The binder, an antibody Fv, covers a surface of helices and connecting loops on a DUF1858 domain-containing protein from Bacillota. Exposed hydrophobic side chains lie there among polar and charged ones. All structures and changes in binding described here come from computation, not measurement.

Target sequence: MSKVLKLNESILELVTRHPEAVDIMAGLGFHDITKPGMLQTAGRFMTLSKGMKLKRIELETVRLAFEQHGFGIIE

Starting design: VH: QVQLVQSGAEVKKPGESLKISCKGSGYTFTRYSIGWVRQKPGKGLEWVGIIRPANSNTRYSPSFQGLVTFSADKSSSTAYLQWSSLQASDTAIYYCARLANASDPEIDDVWGQGTTVTVSS VL: QSVLTQPPSASGTPGQRVTISCSGGSSNIGDTTVNWYQQLPATAPKLLIYNNNKRPSGVSDRFSGSKSGTSASLAISGLQSVDEADYFCAALDTRDFDILFGGGTKLTVL

Predicted structure:
Amino acid sequence: MSKVLKLNESILELVTRHPEAVDIMAGLGFHDITKPGMLQTAGRFMTLSKGMKLKRIELETVRLAFEQHGFGIIE
Amino acid sequence: QVQLVQSGAEVKKPGESLKISCKGSGYTFTRYSIGWVRQKPGKGLEWVGIIRPANSNTRYSPSFQGLVTFSADKSSSTAYLQWSSLQASDTAIYYCARLANASDPEIDDVWGQGTTVTVSS
Amino acid sequence: QSVLTQPPSASGTPGQRVTISCSGGSSNIGDTTVNWYQQLPATAPKLLIYNNNKRPSGVSDRFSGSKSGTSASLAISGLQSVDEADYFCAALDTRDFDILFGGGTKLTVL
């Protein structure tokens, strides 16, 4: 598995390494990251783990979606 | 080399308009967003907002909504920050920064040298 | 306007360890990560720490960051005269997605 999702990495760092993560996250309910300028501002401070808590999205839901796209999960 | 060069210091009176500039060089101007940051004398930094020069999309900090206007000129690789009516409380140094984007391997930003704006009656 | 709280000044002697605090709330430091910026005299700010404790390339490992609850801390070990600068913390306010900065800490060496 060559793609790794680190839950405490910033969203900007994640998307920099794996641009396809944007669409996966939007599909999970993280819609704000597609708004203009959000990745370059909010995305530098937000992590997937914090976003999951704020949006009340279960880790297992996130794990399944990312694993279907070839990611391994590191907490 | 990536560089942002800002226009020179300004001394203005309340009620006057002002437009300051931030010229980018050494990179493809339309591939990056420009952020603006204010620093009042002896105070910390304040986020002003962001413009994407490629399409002129903007997002302002709530504290600055309606108080300033961003613009960009792609042909001159220059971003602008503009007031229609300055107040004494606008006295500050204003920085522009080229923000890292998703296509960069580094998250580091490139800052201009700042433009000092003094507004006094 | 929301502000992160920092002590206005800090001091230390060369070789010592100094910490600078940054205090916020649950909707900013508590819910997001913290960046630190160094501003040398008469210069633009420079990113020093991101994601609470990570250093960009070229930043000395004498600088470290930590976060606990709604507070963050920057530590500078092996203090040097070139560390004399202003230091600012930053975080996101998750209520309106505004970027918040601290008021800054002026570090004096010696």

Binder residues carry H: or L: for the heavy or light chain, each numbered sequentially; unprefixed residues belong to the target.

The first round tries L:Asn51Phe in CDR-L2, where the asparagine hydrogen-bonds to the backbone of Asn8. This binder should bind far less avidly than the starting design. The ring lies against Glu9, Ser10 and Thr47, polar neighbours that probably repay little of the lost bond.

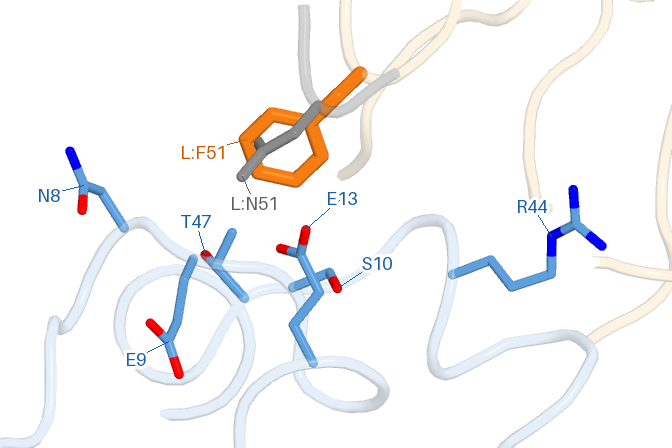
L:Asn51Phe near Asn8, Glu9, Ser10 and Thr47, with the old side chain gray, the new one orange and the target blue. The close-ups each come from a single predicted structure, whose polar contacts are dashed; the description keeps to bonds found in a majority of the models.

L:Leu92Phe replaces a CDR-L3 leucine resting on Ala42 and Phe45. With it in place, predicted binding falls. Phenylalanine keeps both partners and adds Thr41, but may be too bulky for this spot.

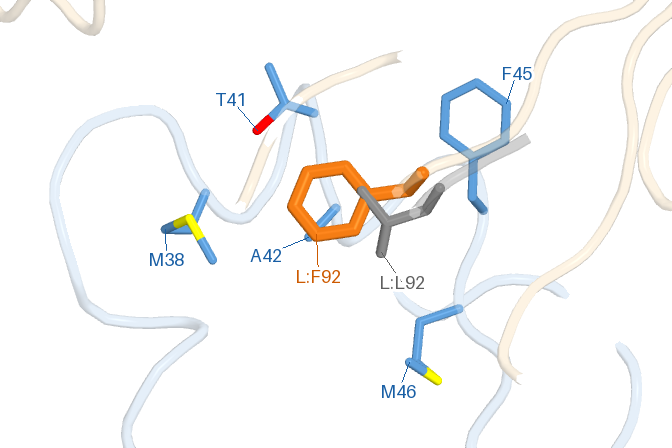
L:Leu92Phe beside Thr41, Ala42 and Phe45.

L:Ala90Ile enlarges another CDR-L3 residue touching Phe45. The modelled interface is likely about as good as that of the running best, still the starting design. Isoleucine finds no new partner, so its bulk seems tolerated but unrewarded, and alanine stays.

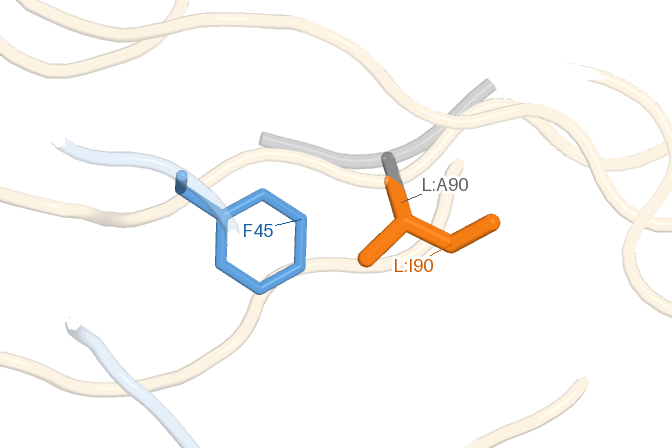
L:Ala90Ile beside Phe45.

H:Asn57Glu/L:Ile99Leu changes a CDR-H2 contact with Pro36 and a CDR-L3 contact with Thr41 and Phe45. The pair is predicted to be roughly affinity-neutral and is not kept. Both new residues retain those partners, and leucine plausibly offers much the same hydrophobic surface as isoleucine.

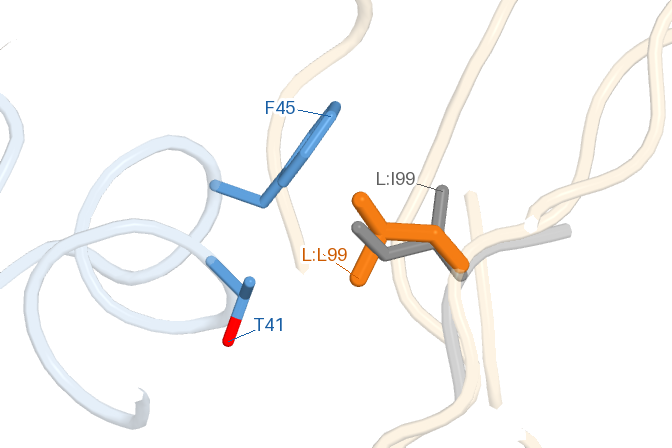
L:Ile99Leu beside Thr41 and Phe45.

L:Asp31Gln alters a CDR-L1 aspartate lying against Leu54. This variant should bind less avidly than the running best. Glutamine only grazes Met46, Lys50 and Leu54, and L:Gly30 loses its backbone hydrogen bond to Lys50. Removing a negative charge near that lysine may loosen the loop's hold.

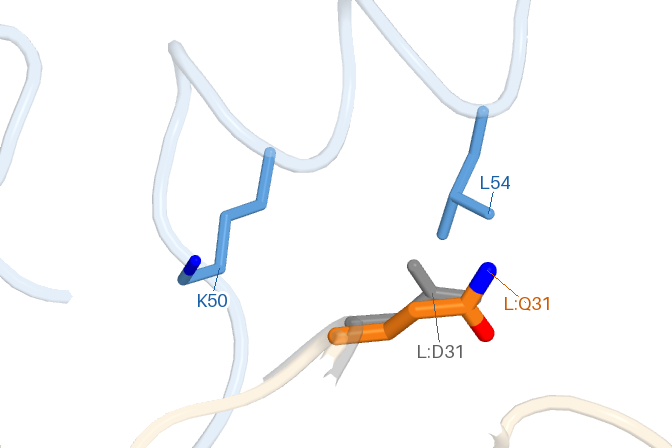
L:Asp31Gln near Lys50 and Leu54.

H:Ala102Phe swaps a CDR-H3 alanine that touches Val15 and hydrogen-bonds through its backbone to Thr16. Computed binding rises, making this the running best. The ring gives up those contacts to lie against Glu13 and Arg44, whose long side chains probably offer it a broad surface. Elsewhere, H:Ser33 and H:Ile50 reach Gln40, and H:Arg59 bonds to the Pro36 backbone.

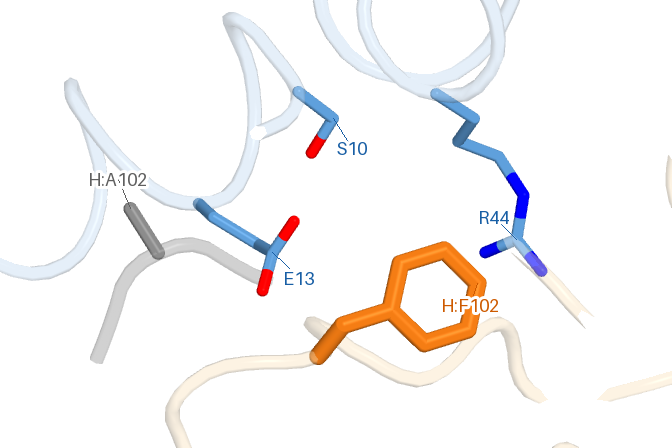
H:Ala102Phe near Glu13 and Arg44, with the old binder laid onto the new pose.

H:Asn57Tyr returns to the asparagine on Pro36. The predicted interface is likely worse than that of the running best. Tyrosine covers Pro36 and Gly37 and bonds to the Pro36 backbone, while H:Arg59 loses that same bond and its Gly37 contact. The ring appears to displace a useful neighbour.

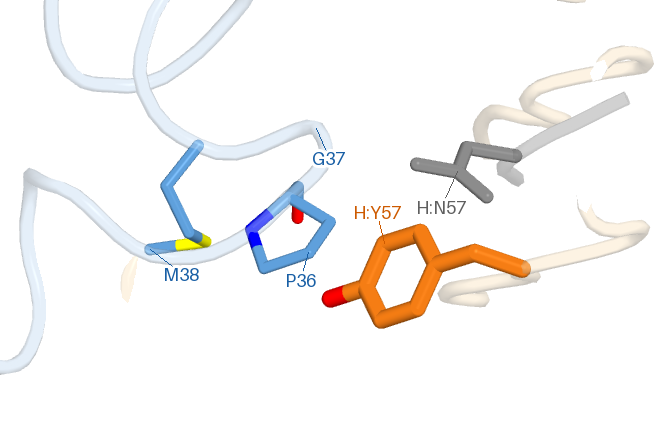
H:Asn57Tyr near Pro36, Gly37 and Met38.

L:Phe97Arg replaces the CDR-L3 ring on Met38. The prediction marks this swap as strongly affinity-reducing. Arginine still touches Met38 and forms a salt bridge with Asp32, but H:Arg59 loses its bond to Pro36. An exposed ion pair is probably poor compensation for aromatic packing on methionine.

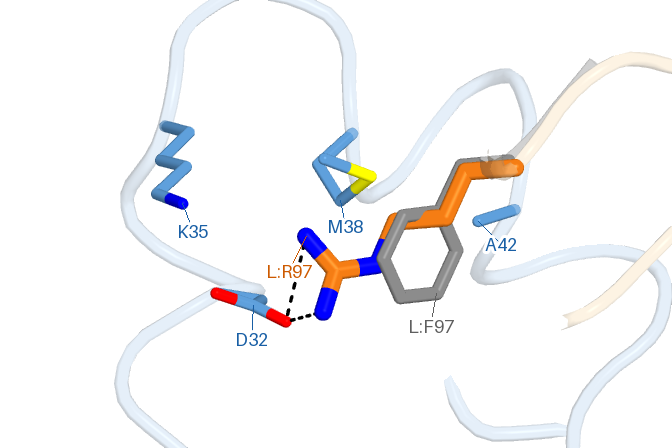
L:Phe97Arg near Asp32 and Met38.

H:Phe102His/L:Ile99Met changes the ring on Glu13 and Arg44 together with the isoleucine on Thr41 and Phe45. This binder should bind far less avidly than the running best. Histidine hydrogen-bonds to Arg44 but loses the packing, methionine keeps both partners, and the H:Arg59 bond to Pro36 goes. The lost packing is a plausible cause, though neither swap is tested alone.

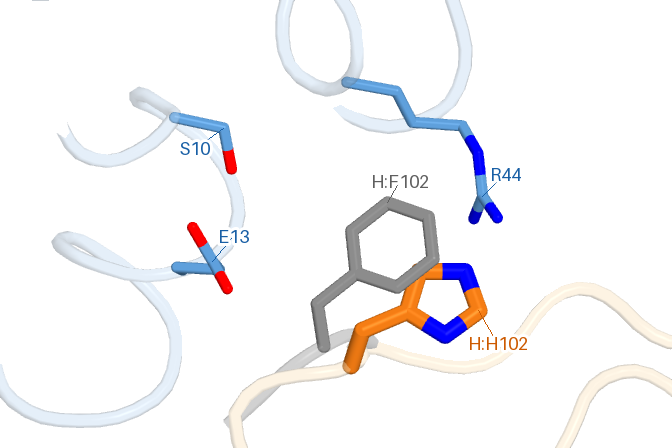
H:Phe102His near Glu13 and Arg44.

H:Arg52Gln/H:Ala100Gly alters a CDR-H2 arginine that just brushes Gln40 and a CDR-H3 alanine whose backbone bonds to Arg44. With both in place, predicted binding rises, and the pair joins the running best. Glutamine lightly touches Pro36, Gly37 and Gln40, while glycine keeps the backbone bond. These contacts explain little, and the credit cannot be divided.

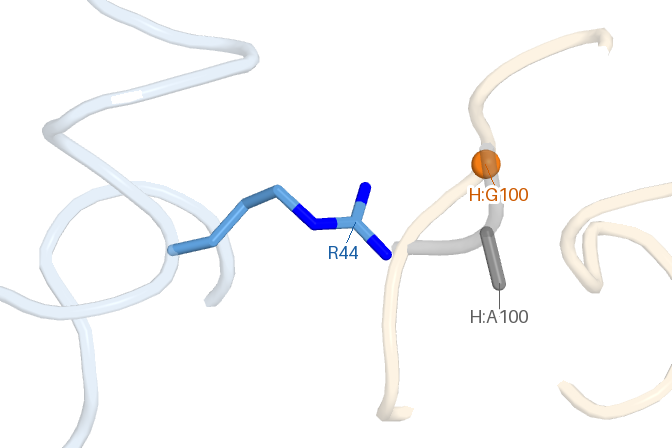
H:Ala100Gly beside Arg44.

L:Thr33Leu changes a CDR-L1 threonine that rests on Phe45 and bonds to its backbone through both main chain and side chain. The computed interface is likely level with that of the running best, so threonine stays. Leucine keeps the main-chain bond and spreads over Ser10, Phe45 and Thr47. L:Asn51 switches from Asn8 to Glu13, which also pairs with L:Lys54. These gains may simply offset the lost bonds.

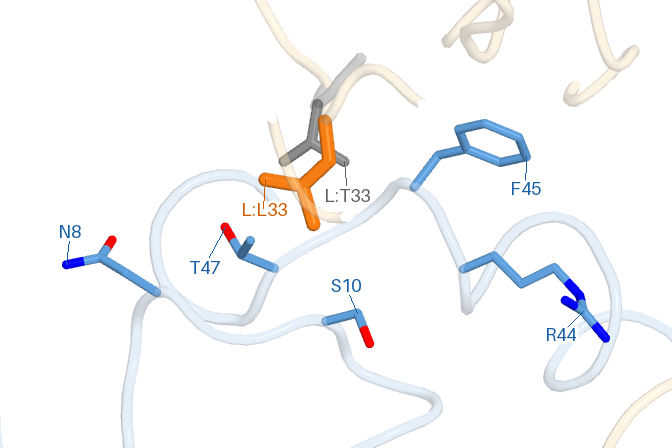
L:Thr33Leu near Ser10, Phe45 and Thr47.

H:Gly100Thr revisits the residue whose backbone holds Arg44. The swap is predicted to enhance affinity and is carried forward. That bond persists, and H:Gln52 now hydrogen-bonds to Gln40 and the Gly37 backbone. Threonine adds no target contact itself, so it may act indirectly by steadying CDR-H3.

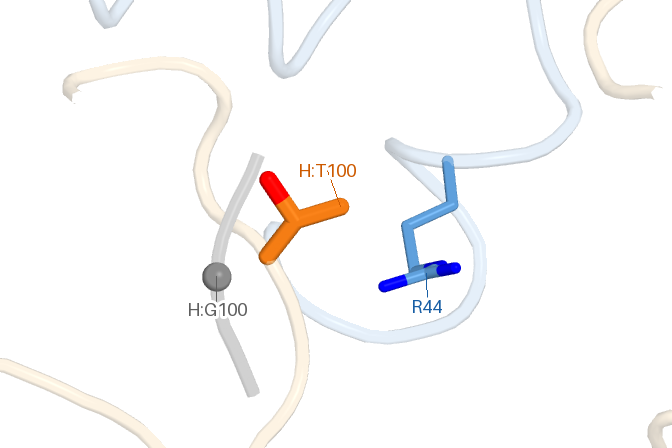
H:Gly100Thr beside Arg44.

H:Gln52Phe replaces the glutamine bonded to Gly37 and Gln40. The resulting binder should bind far less avidly than the running best. Phenylalanine finds no stable contact, H:Asn57 leaves Pro36, and H:Arg59 lets go of Pro36 and Gly37. The ring cannot supply the hydrogen bonds and seems to unsettle its neighbours too.

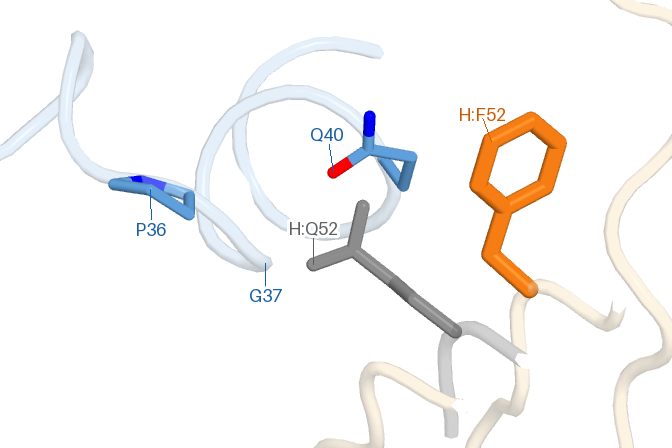
H:Gln52Phe near Pro36, Gly37 and Gln40.

L:Asp31Ala/L:Thr33Trp changes the aspartate, now only skimming Met46, Lys50 and Leu54, and the threonine bonded to Phe45. Predicted binding falls sharply. The complex cannot be modelled reliably, so no new contacts can be read. Crowding by tryptophan, the lost charge or both could be responsible.

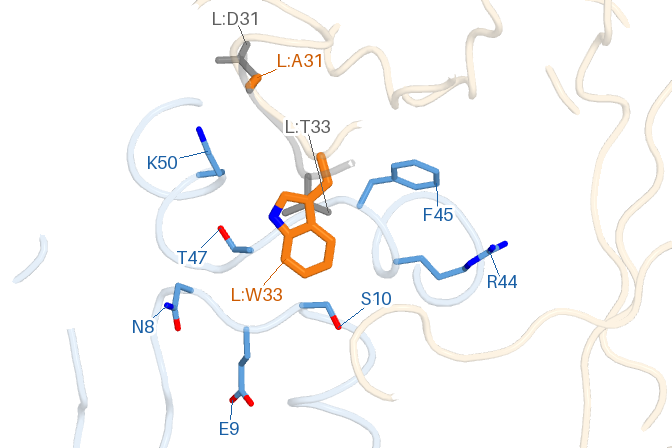
L:Asp31Ala/L:Thr33Trp, with Phe45, Thr47 and Lys50 drawn.

L:Ile99Trp enlarges the isoleucine that now touches just Phe45. The predicted interface is likely far worse than that of the running best. No dependable binding arrangement emerges; tryptophan is presumably too large for the space beside Phe45.

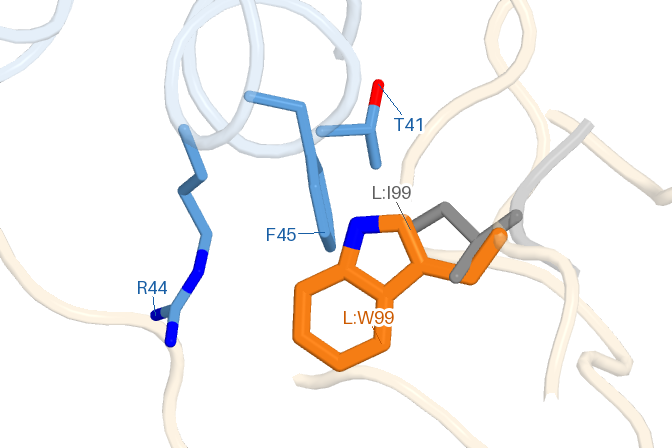
L:Ile99Trp near Thr41 and Phe45, with the variant laid onto the earlier design's pose.

H:Leu99Ser/L:Ile99Ser replaces the CDR-H3 leucine on Arg44 and the isoleucine on Phe45. The pair is computed to reduce affinity greatly. The binder's placement is again uncertain. Small polar residues probably leave gaps in the hydrophobic packing, though their separate costs are unknown.

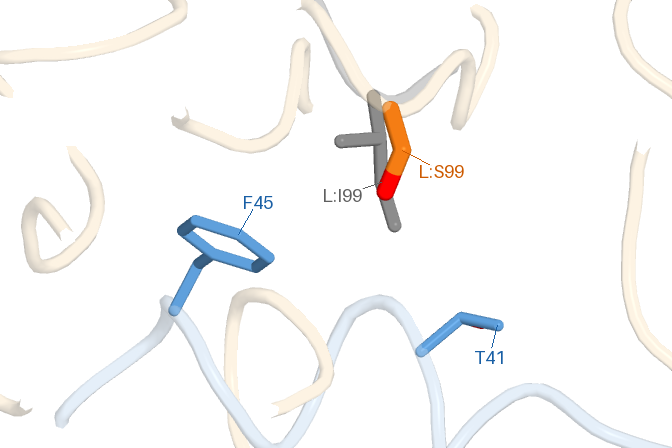
L:Ile99Ser near Thr41 and Phe45, with the variant laid onto the earlier design's pose.

L:Thr33Val/L:Ile99Asp alters the threonine bonded to Phe45 and the isoleucine against its ring. This variant should bind far less avidly than the running best. Valine keeps the packing and main-chain bond but lacks the hydroxyl, aspartate hardly reaches Thr41, Ala42 and Phe45, and heavy-chain contacts shift, with H:Gln52 releasing Gly37. Since leucine is tolerated at L:33, a charge beside Phe45 is the likelier cause, although it is not isolated.

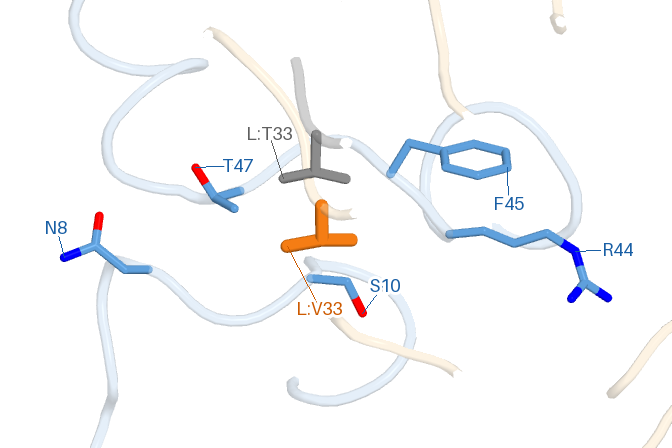
L:Thr33Val near Ser10, Phe45 and Thr47.

The best design overall carries H:Arg52Gln/H:Ala100Thr/H:Ala102Phe and the original light chain. It is predicted to bind far better than the start, with a confidently modelled interface.

Final design: VH: QVQLVQSGAEVKKPGESLKISCKGSGYTFTRYSIGWVRQKPGKGLEWVGIIQPANSNTRYSPSFQGLVTFSADKSSSTAYLQWSSLQASDTAIYYCARLTNFSDPEIDDVWGQGTTVTVSS VL: QSVLTQPPSASGTPGQRVTISCSGGSSNIGDTTVNWYQQLPATAPKLLIYNNNKRPSGVSDRFSGSKSGTSASLAISGLQSVDEADYFCAALDTRDFDILFGGGTKLTVL

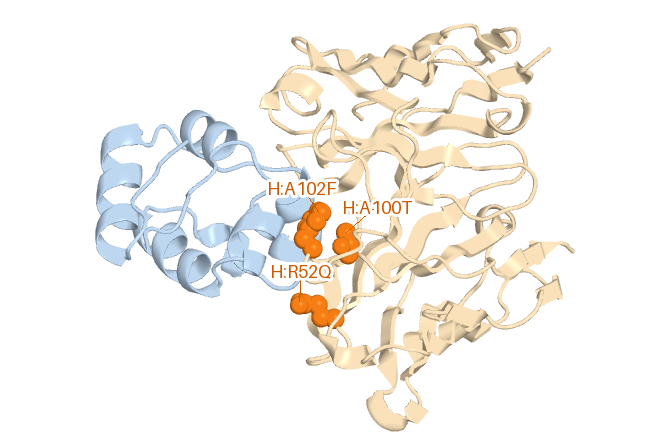
The whole final complex, with the target pale blue, the binder pale orange and the side chains that differ from the start as orange spheres.

The predictions favor a close-fitting light-chain cradle around Phe45: leucine at L:92, isoleucine or perhaps leucine at L:99, alanine or isoleucine at L:90, and threonine or leucine at L:33, keeping its main-chain bond. Around it they favor phenylalanine at L:97 on Met38, asparagine at L:51 for the Asn8 backbone, and aspartate at L:31 near Lys50.

On the heavy chain, they favor phenylalanine at H:102, finally seated on Leu12 and Glu13, and threonine at H:100, whose backbone holds Arg44 alongside H:Leu99 and the H:Asp109 salt bridge. The stretch from Pro36 to Gln40 appears to want polar partners, notably H:Gln52 and H:Arg59.

They disfavor aromatic rings at H:52, H:57, L:51, L:92 and L:99, arginine at L:97 and, less certainly, small polar or charged residues at L:99. A new hydrogen bond or salt bridge is not expected to help here when it costs good packing or displaces a neighbour.